User: The target is survivin (baculoviral IAP repeat-containing protein 5): MGAPALPQIWQLYLKNYRIATFKNWPFLEDCACTPERMAEAGFIHCPTENEPDLAQCFFCFKELEGWEPDDNPIEEHRKHSPGCAFLTVKKQMEELTVSEFLKLDRQRAKNKIAKETNNKQKEFEETAKTTRQSIEQLAA

The starting design is an antibody Fv: VH: QVQLQESGPGLVKPSQTLSLTCSFSGFSFTTGSIAVGWIRQPSGKGLEWLAHIRPQGYARYNPSLKSRLTISKDTSKNQVSLKITSVTAADTAVYFCARILIRNRLFDSWGQGTLVTVSS VL: DIQMTQSTSSLSASVGDRVTITCRASQSIDGRVNWYQQKPGKAVKLLIYWADELQSGVPSRFSGSGSGTDYTLTISSLQQEDFATYFCQQFYERPVTFGQGTKLEIK

This is the structural model for those sequences.
């Protein structure tokens, strides 16, 4: 066994780990949005029962669905998340200094915290709306 | 030319189920990048998205209303239907159907709307 | 949910006027806003998508702009057929939400 495995959070910096997330992806051949090209653009496959083609950037956490065969994943990522720092990295991950990598990963961590905070806000708002509706129905 | 048209009961009594049908033409309801969905507008108020369904049958619902909504499709008739259970006066609104470009949640073609009044 | 606020519910103007309608999001939405026109008894019409892209078939007097939380729809020279209600809509996150509308009336 040898070297310790990368932390799961950092495995997604490697394209091959991102490619491996694409299970049952419908665009495998003769398409611009193949798993390899999706992964090169930073996407991982995050399907749900009603969103089978949901993809998310591992770095900025932007979610996109409704993919078509001719979509260019890099261009769609840039269009929908122009501030994503992953899109501006020109080096391979192996070519980054430790300082460069940690600076990049600090931004990813900030993006994750922002996403989690937004999700908690949505959960609170949904509960409040459902509770109000139940109260209104009981008062009728 | 893309066209959508709503049909519904006009008047529904409280606690009953409201059923709406959207009939459409001028586009193929087969690609996964589009949906047909429903939006409502209570009198003098804003628009509220209710639900949509993709050609493969994948449905999404407004979370605040999900327990009362059911959306379905009949691809052979180019129709999409919405049911709202246990209606109250708050469900009185003009109901629109629309074609949605899913990537950008863009409602690019709408029907003219149909008024549904919930009254005893 | 992201709230979209159109602070002006009604706006009076004359034919030929330059009109601006504003929309504010409860958080930054990075230009993910669409604008729609609604006339009584008619289908709602898409005007502007992605904050500033003009939909095919929409007259060039319509334009959109903005960033962050603040967005505007501008009609550069108001025409008789432009008296309607205008809605903004965000697509930054689910569920999509609409502004409550701004009704543009003849002065």
């Amino acid at each position: 066994m040898g070297a310790p495995a990368l932390p799961q959070i950092w495995q997604l910096y490697l394209k091959n780990y991102r490619i491996a997330t694409f299970k049952n992806w419908p665009f495998l051949e003769d398409c611009a949005c193949t798993p390899e090209r999706m992964a090169e653009a930073g996407f991982i496959h995050c399907p749900t029962e009603n969103e089978p083609d949901l993809a998310q950037c591992f770095f900025c956490f932007k979610e996109l669905e409704g993919w078509e065969p001719d979509d260019n994943p890099i261009e769609e990522h840039r269009k929908h998340s122009p501030g994503c720092a992953f899109l501006t990295v020109k080096k391979q991950m192996e070519e980054l200094t430790v300082s460069e990598f940690l600076k990049l990963d600090r931004q990813r961590a900030k993006n994750k915290i922002a996403k989690e905070t937004n999700n908690k806000q949505k959960e609170f708002e949904e509960t409040a709306k459902t509770t109000r509706q139940s109260i209104e129905q009981l008062a009728a | 030319q893309v066209q959508l048209q709503e049909s519904g009961p006009g008047l529904v009594k409280p606690s009953q189920t409201l059923s709406l049908t959207c009939s459409f033409s001028g586009f193929s309801f087969t690609t996964g990048s589009i949906a047909v969905g429903w939006i409502r507008q209570p009198s003098g108020k804003g628009l509220e998205w209710l639900a949509h369904i993709r050609p493969q049958g994948y449905a999404r619902y407004n979370p605040s209303l999900k327990s009362r909504l059911t959306i379905s499709k009949d691809t052979s008739k180019n129709q999409v239907s919405l049911k709202i259970t246990s209606v109250t006066a708050a469900d009185t609104a003009v109901y629109f159907c629309a074609r949605i470009l899913i990537r950008n949640r863009l409602f690019d073609s709408w029907g003219q709307g149909t008024l549904v009044t919930v009254s005893s | 949910d992201i709230q979209m606020t159109q602070s002006t519910s009604s706006l009076s103007a004359s034919v030929g006027d330059r009109v601006t309608i504003t929309c504010r999001a409860s958080q930054s939405i990075d230009g993910r806003v669409n604008w729609y026109q609604q006339k009584p008894g008619k289908a709602v019409k898409l005007l502007i998508y992605w904050a500033d892209e003009l939909q095919s078939g929409v007259p060039s007097r319509f334009s959109g702009s903005g960033s962050g939380t603040d967005y505007t729809l501008t009609i550069s020279s108001l025409q008789q057929e432009d008296f309607a209600t205008y809605f903004c809509q965000q697509f930054y996150e689910r569920p999509v939400t609409f502004g409550q509308g701004t009704k543009l009336e003849i002065k």

How does it sit on the target?

Reply: With each chain numbered sequentially, heavy-chain arginines face an acidic patch that includes target E51, D53, E65, D71 and E76. The light chain reaches target K62, K79 and H80, and the helix bearing K122. The structures and binding effects are all predictions, not measurements, and may be mistaken.

User: Heavy-chain Y58 rests against target N50 and P52. What does Y to I at position 58 do?

Reply: It is predicted to diminish binding sharply, and no reliable pose emerges. A small branched side chain probably cannot cover this target loop as the flat ring does.

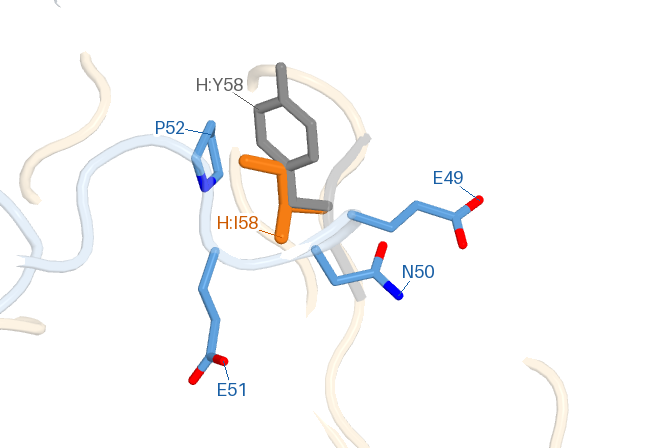
Heavy-chain Y (gray) to I (orange) at position 58, overlaid on the earlier pose, with target N50 and P52 in blue. The close-ups each come from a single predicted structure, whose polar contacts are dashed; the text counts only contacts that most of the models share.

User: Heavy-chain R54 forms salt bridges with target D53 and E65. What about R to Y at position 54?

Reply: This variant is expected to be a weaker binder. Its placement is uncertain, but neutral tyrosine would leave both acids without this positive partner.

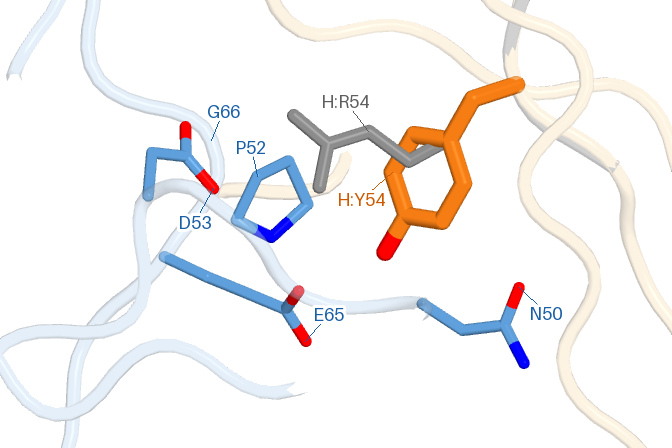
Heavy-chain R to Y at position 54, overlaid on the earlier pose near target D53 and E65.

User: Heavy-chain R60 lies against target E51 and pairs with its charge. And R to K at position 60?

Reply: The mutation is predicted to boost binding and joins the working design. Lysine keeps both the packing and the salt bridge, so the contacts do not explain the gain.

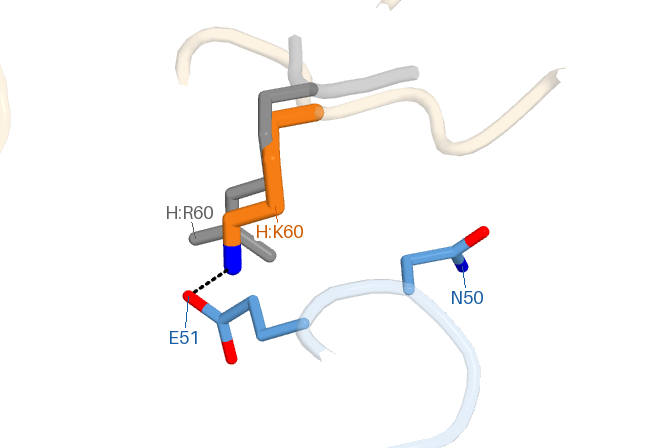
Heavy-chain R to K at position 60, beside target N50 and E51.

User: Back at the heavy-chain partner of target D53 and E65, how does R to L at position 54 fare?

Reply: It is expected to be a much weaker binder, with no dependable pose. Like tyrosine, leucine cannot form salt bridges, which suggests that charge matters here.

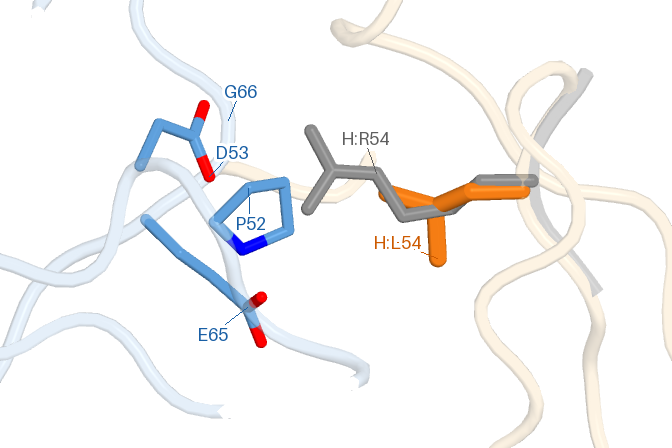
Heavy-chain R to L at position 54, overlaid on the earlier pose near target D53 and E65.

User: Heavy-chain R103 touches target L64, W67 and H80, hydrogen-bonds to the backbone of E65 and G66, and forms salt bridges with D71 and E76. What follows from R to Y at position 103?

Reply: This is predicted to diminish binding greatly. The new contacts are uncertain, but a ring probably cannot reproduce arginine's combination of reach, hydrogen bonding and charge.

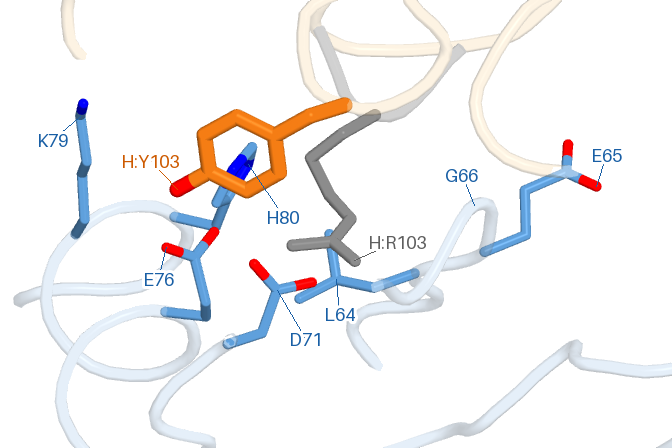
Heavy-chain R to Y at position 103, overlaid on the earlier pose near target D71, E76 and H80.

User: Light-chain R94 pairs with target E51, E63 and E65, while its backbone hydrogen-bonds to K122. What about R to S at position 94?

Reply: Predicted binding is essentially unchanged, and the working design keeps arginine. Serine loses the salt bridges and only grazes target K122. Heavy-chain residues also pair with target E51 and E65, which may soften the loss.

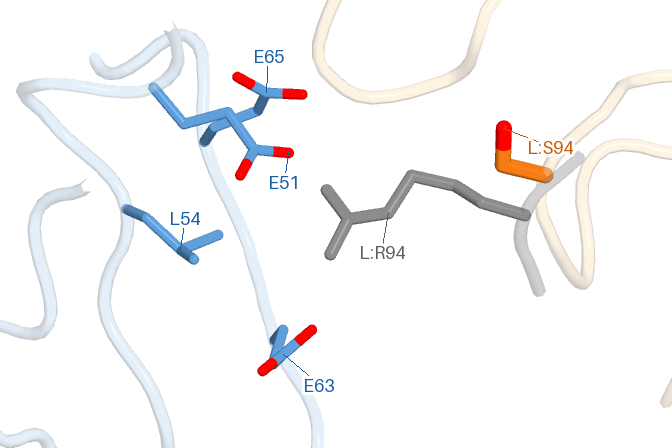
Light-chain R to S at position 94, with target E51, E63 and E65.

User: Heavy-chain I102 sits against target E65 and G66. What does I to N at position 102 do?

Reply: The result is expected to be a far weaker binder, and it cannot be placed reliably. Polar asparagine probably loses the close fit of the branched hydrocarbon.

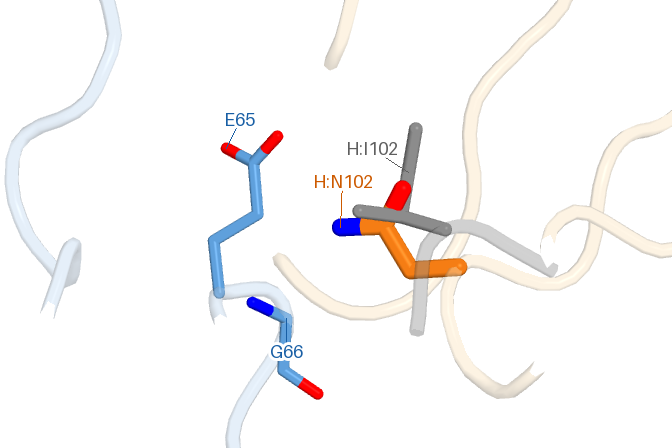
Heavy-chain I to N at position 102, overlaid on the earlier pose near target E65 and G66.

User: Light-chain E93 hydrogen-bonds to target N118 and lies against K122, forming a salt bridge. And E to R at position 93?

Reply: Reversing the charge is predicted to diminish binding severely. No clear pose results, but arginine would likely repel the lysine that glutamate attracts.

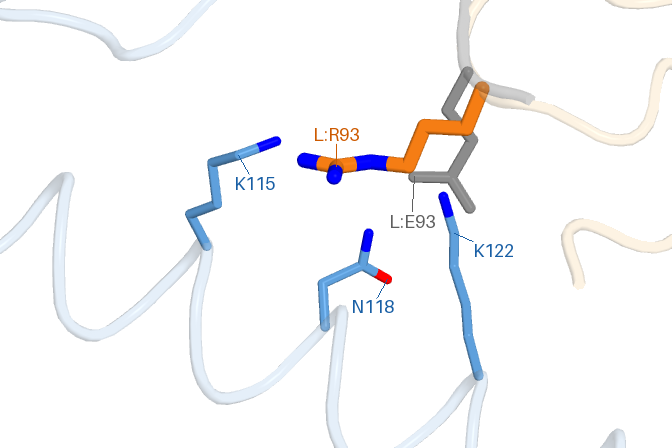
Light-chain E to R at position 93, overlaid on the earlier pose near target K115, N118 and K122.

User: Returning to the heavy-chain ring on target N50 and P52, what about Y to R at position 58?

Reply: It is expected to be a much weaker binder, with an uncertain pose. Despite the nearby target acids, a positive charge apparently cannot replace the ring's packing.

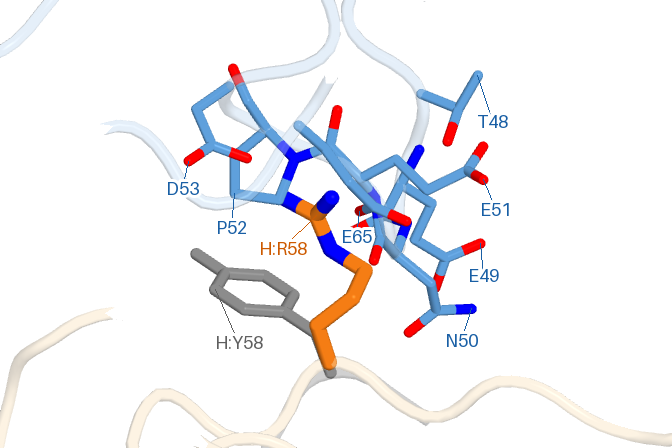
Heavy-chain Y to R at position 58, overlaid on the earlier pose near target N50, E51, P52 and D53.

User: And heavy-chain Y to L at position 58, against the same loop?

Reply: This too is predicted to diminish binding sharply, leaving no trustworthy pose. Taken with isoleucine and arginine, it suggests that the site favors tyrosine's broad aromatic face, and that hydrophobicity alone is insufficient.

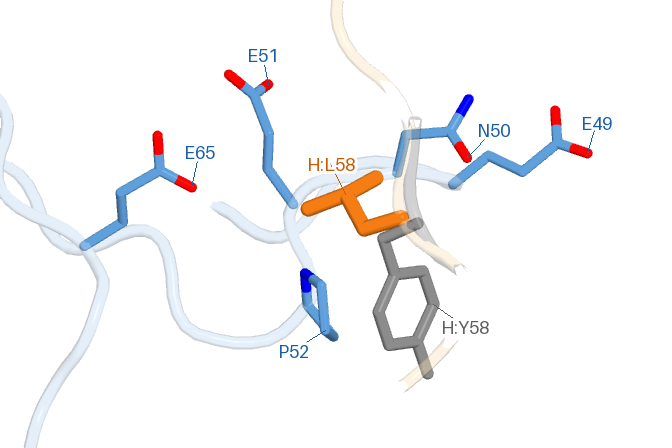
Heavy-chain Y to L at position 58, overlaid on the earlier pose near target N50 and P52.

User: Heavy-chain R103 reaches target D71 and E76 while touching L64, W67 and H80. How does R to M at position 103 fare?

Reply: The variant is expected to be a far weaker binder, and its placement is unresolved. Methionine is long and flexible, but presumably misses the salt bridges and the hydrogen bonds to the target backbone.

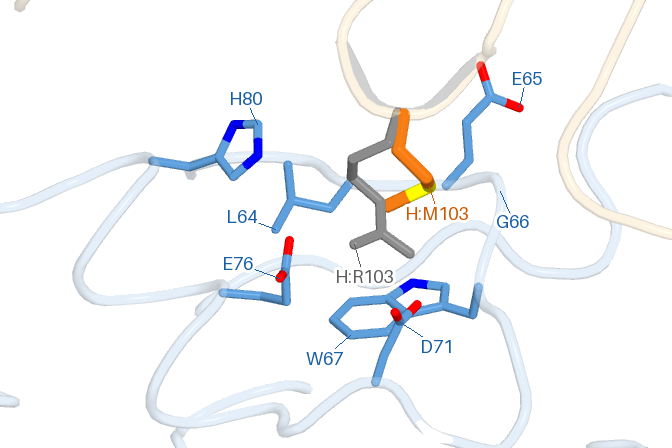
Heavy-chain R to M at position 103, overlaid on the earlier pose near target W67, D71 and E76.

User: What about heavy-chain R to H at position 103, in that same acidic pocket?

Reply: Histidine is predicted to diminish binding greatly, again without a reliable pose. Being short and mostly neutral, it probably cannot pair with the acids any more than tyrosine or methionine can.

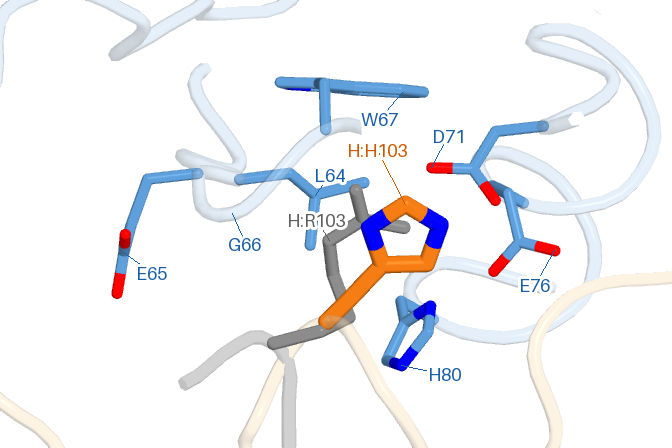
Heavy-chain R to H at position 103, with target W67, D71, E76 and H80.

User: Where heavy-chain I102 meets target E65 and G66, what does I to M at position 102 do?

Reply: It is expected to be a much weaker binder, with contacts that remain unclear. Since nonpolar methionine and polar asparagine both fare poorly, isoleucine's compact, branched shape may be what counts.

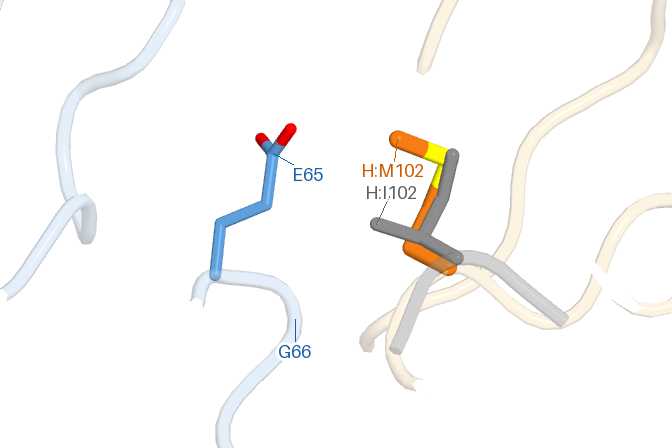
Heavy-chain I to M at position 102, beside target E65 and G66.

User: Light-chain W50 covers target K79 and H80. And W to I at position 50?

Reply: That mutation is predicted to diminish binding. Isoleucine still touches K79 but loses H80, probably because it is too small to span both. Elsewhere, heavy-chain S33 gains contact with target G66, and heavy-chain S64 loses contact with target K129.

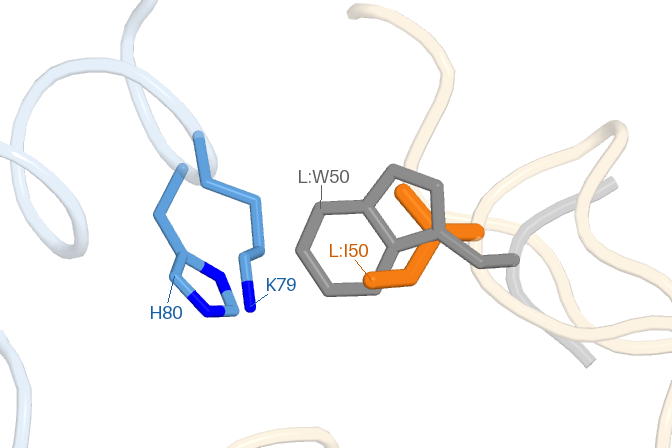
Light-chain W to I at position 50, beside target K79 and H80.

User: Heavy-chain T31 has no consistent contact with the target. What comes of T to R at position 31?

Reply: The variant is expected to be a stronger binder, so the working design now carries heavy-chain R31 alongside K60. Arginine forms a salt bridge with target E68, and heavy-chain S33 settles against target G66. The gain likely comes from reaching an acid beyond threonine's range.

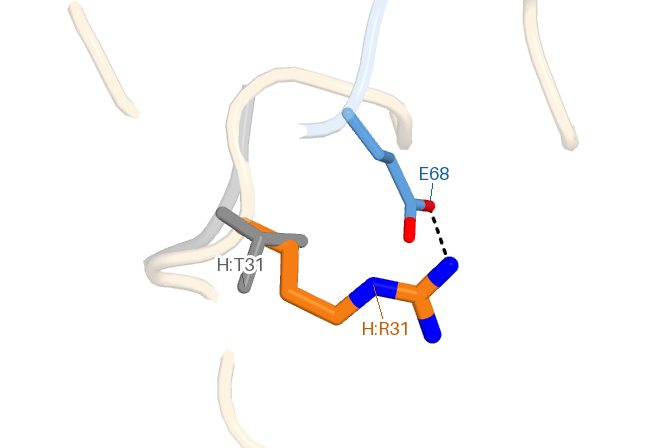
Heavy-chain T to R at position 31, with target E68.

User: Light-chain R32 touches target H80, hydrogen-bonds to the backbone of K79 and H80, and sits near the positive K62. What about R to Q at position 32?

Reply: It is predicted to boost binding greatly and enters the working design. Glutamine gives up the bond to K79, keeps both interactions with H80 and hydrogen-bonds to K62. Light-chain D30 now touches target P82, and the backbone of light-chain Y92 regains a bond to K62 seen in the starting design. Replacing charge repulsion with a hydrogen bond is the likely benefit.

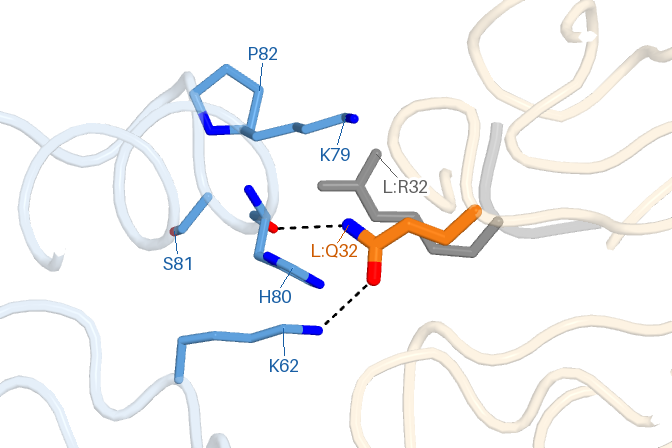
Light-chain R to Q at position 32, with target K62, K79, H80 and P82.

User: Which design comes out best overall?

Reply: The one combining heavy-chain K60 and R31 with light-chain Q32 is expected to be a far stronger binder than the start, and its interface is modelled with confidence. Its sequence is: VH: QVQLQESGPGLVKPSQTLSLTCSFSGFSFTRGSIAVGWIRQPSGKGLEWLAHIRPQGYAKYNPSLKSRLTISKDTSKNQVSLKITSVTAADTAVYFCARILIRNRLFDSWGQGTLVTVSS VL: DIQMTQSTSSLSASVGDRVTITCRASQSIDGQVNWYQQKPGKAVKLLIYWADELQSGVPSRFSGSGSGTDYTLTISSLQQEDFATYFCQQFYERPVTFGQGTKLEIK

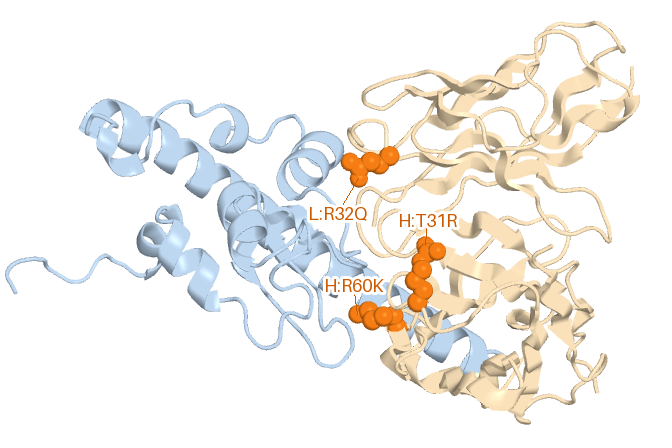
The whole final complex, with the target pale blue, the binder pale orange and side chains that differ from the start as orange spheres.

User: What does this target want from a binder?

Reply: The predictions favor positive side chains facing its acidic patch: heavy-chain R103 for target D71 and E76, R54 for target D53 and E65, K60 for target E51, and R31 for target E68. Not every salt bridge is essential, since serine can replace light-chain R94 with little predicted effect.

They also favor particular shapes: the ring of heavy-chain Y58 on target N50 and P52, branched heavy-chain I102 against target E65 and G66, and broad light-chain W50 across target K79 and H80.

Near the target's lysines, the preference shifts to neutral, polar light-chain Q32 by target K62 and acidic light-chain E93 by target K122. The predictions argue against arginine at those two sites, against removing the charge at heavy-chain 54 or 103, and against treating hydrophobic side chains as interchangeable.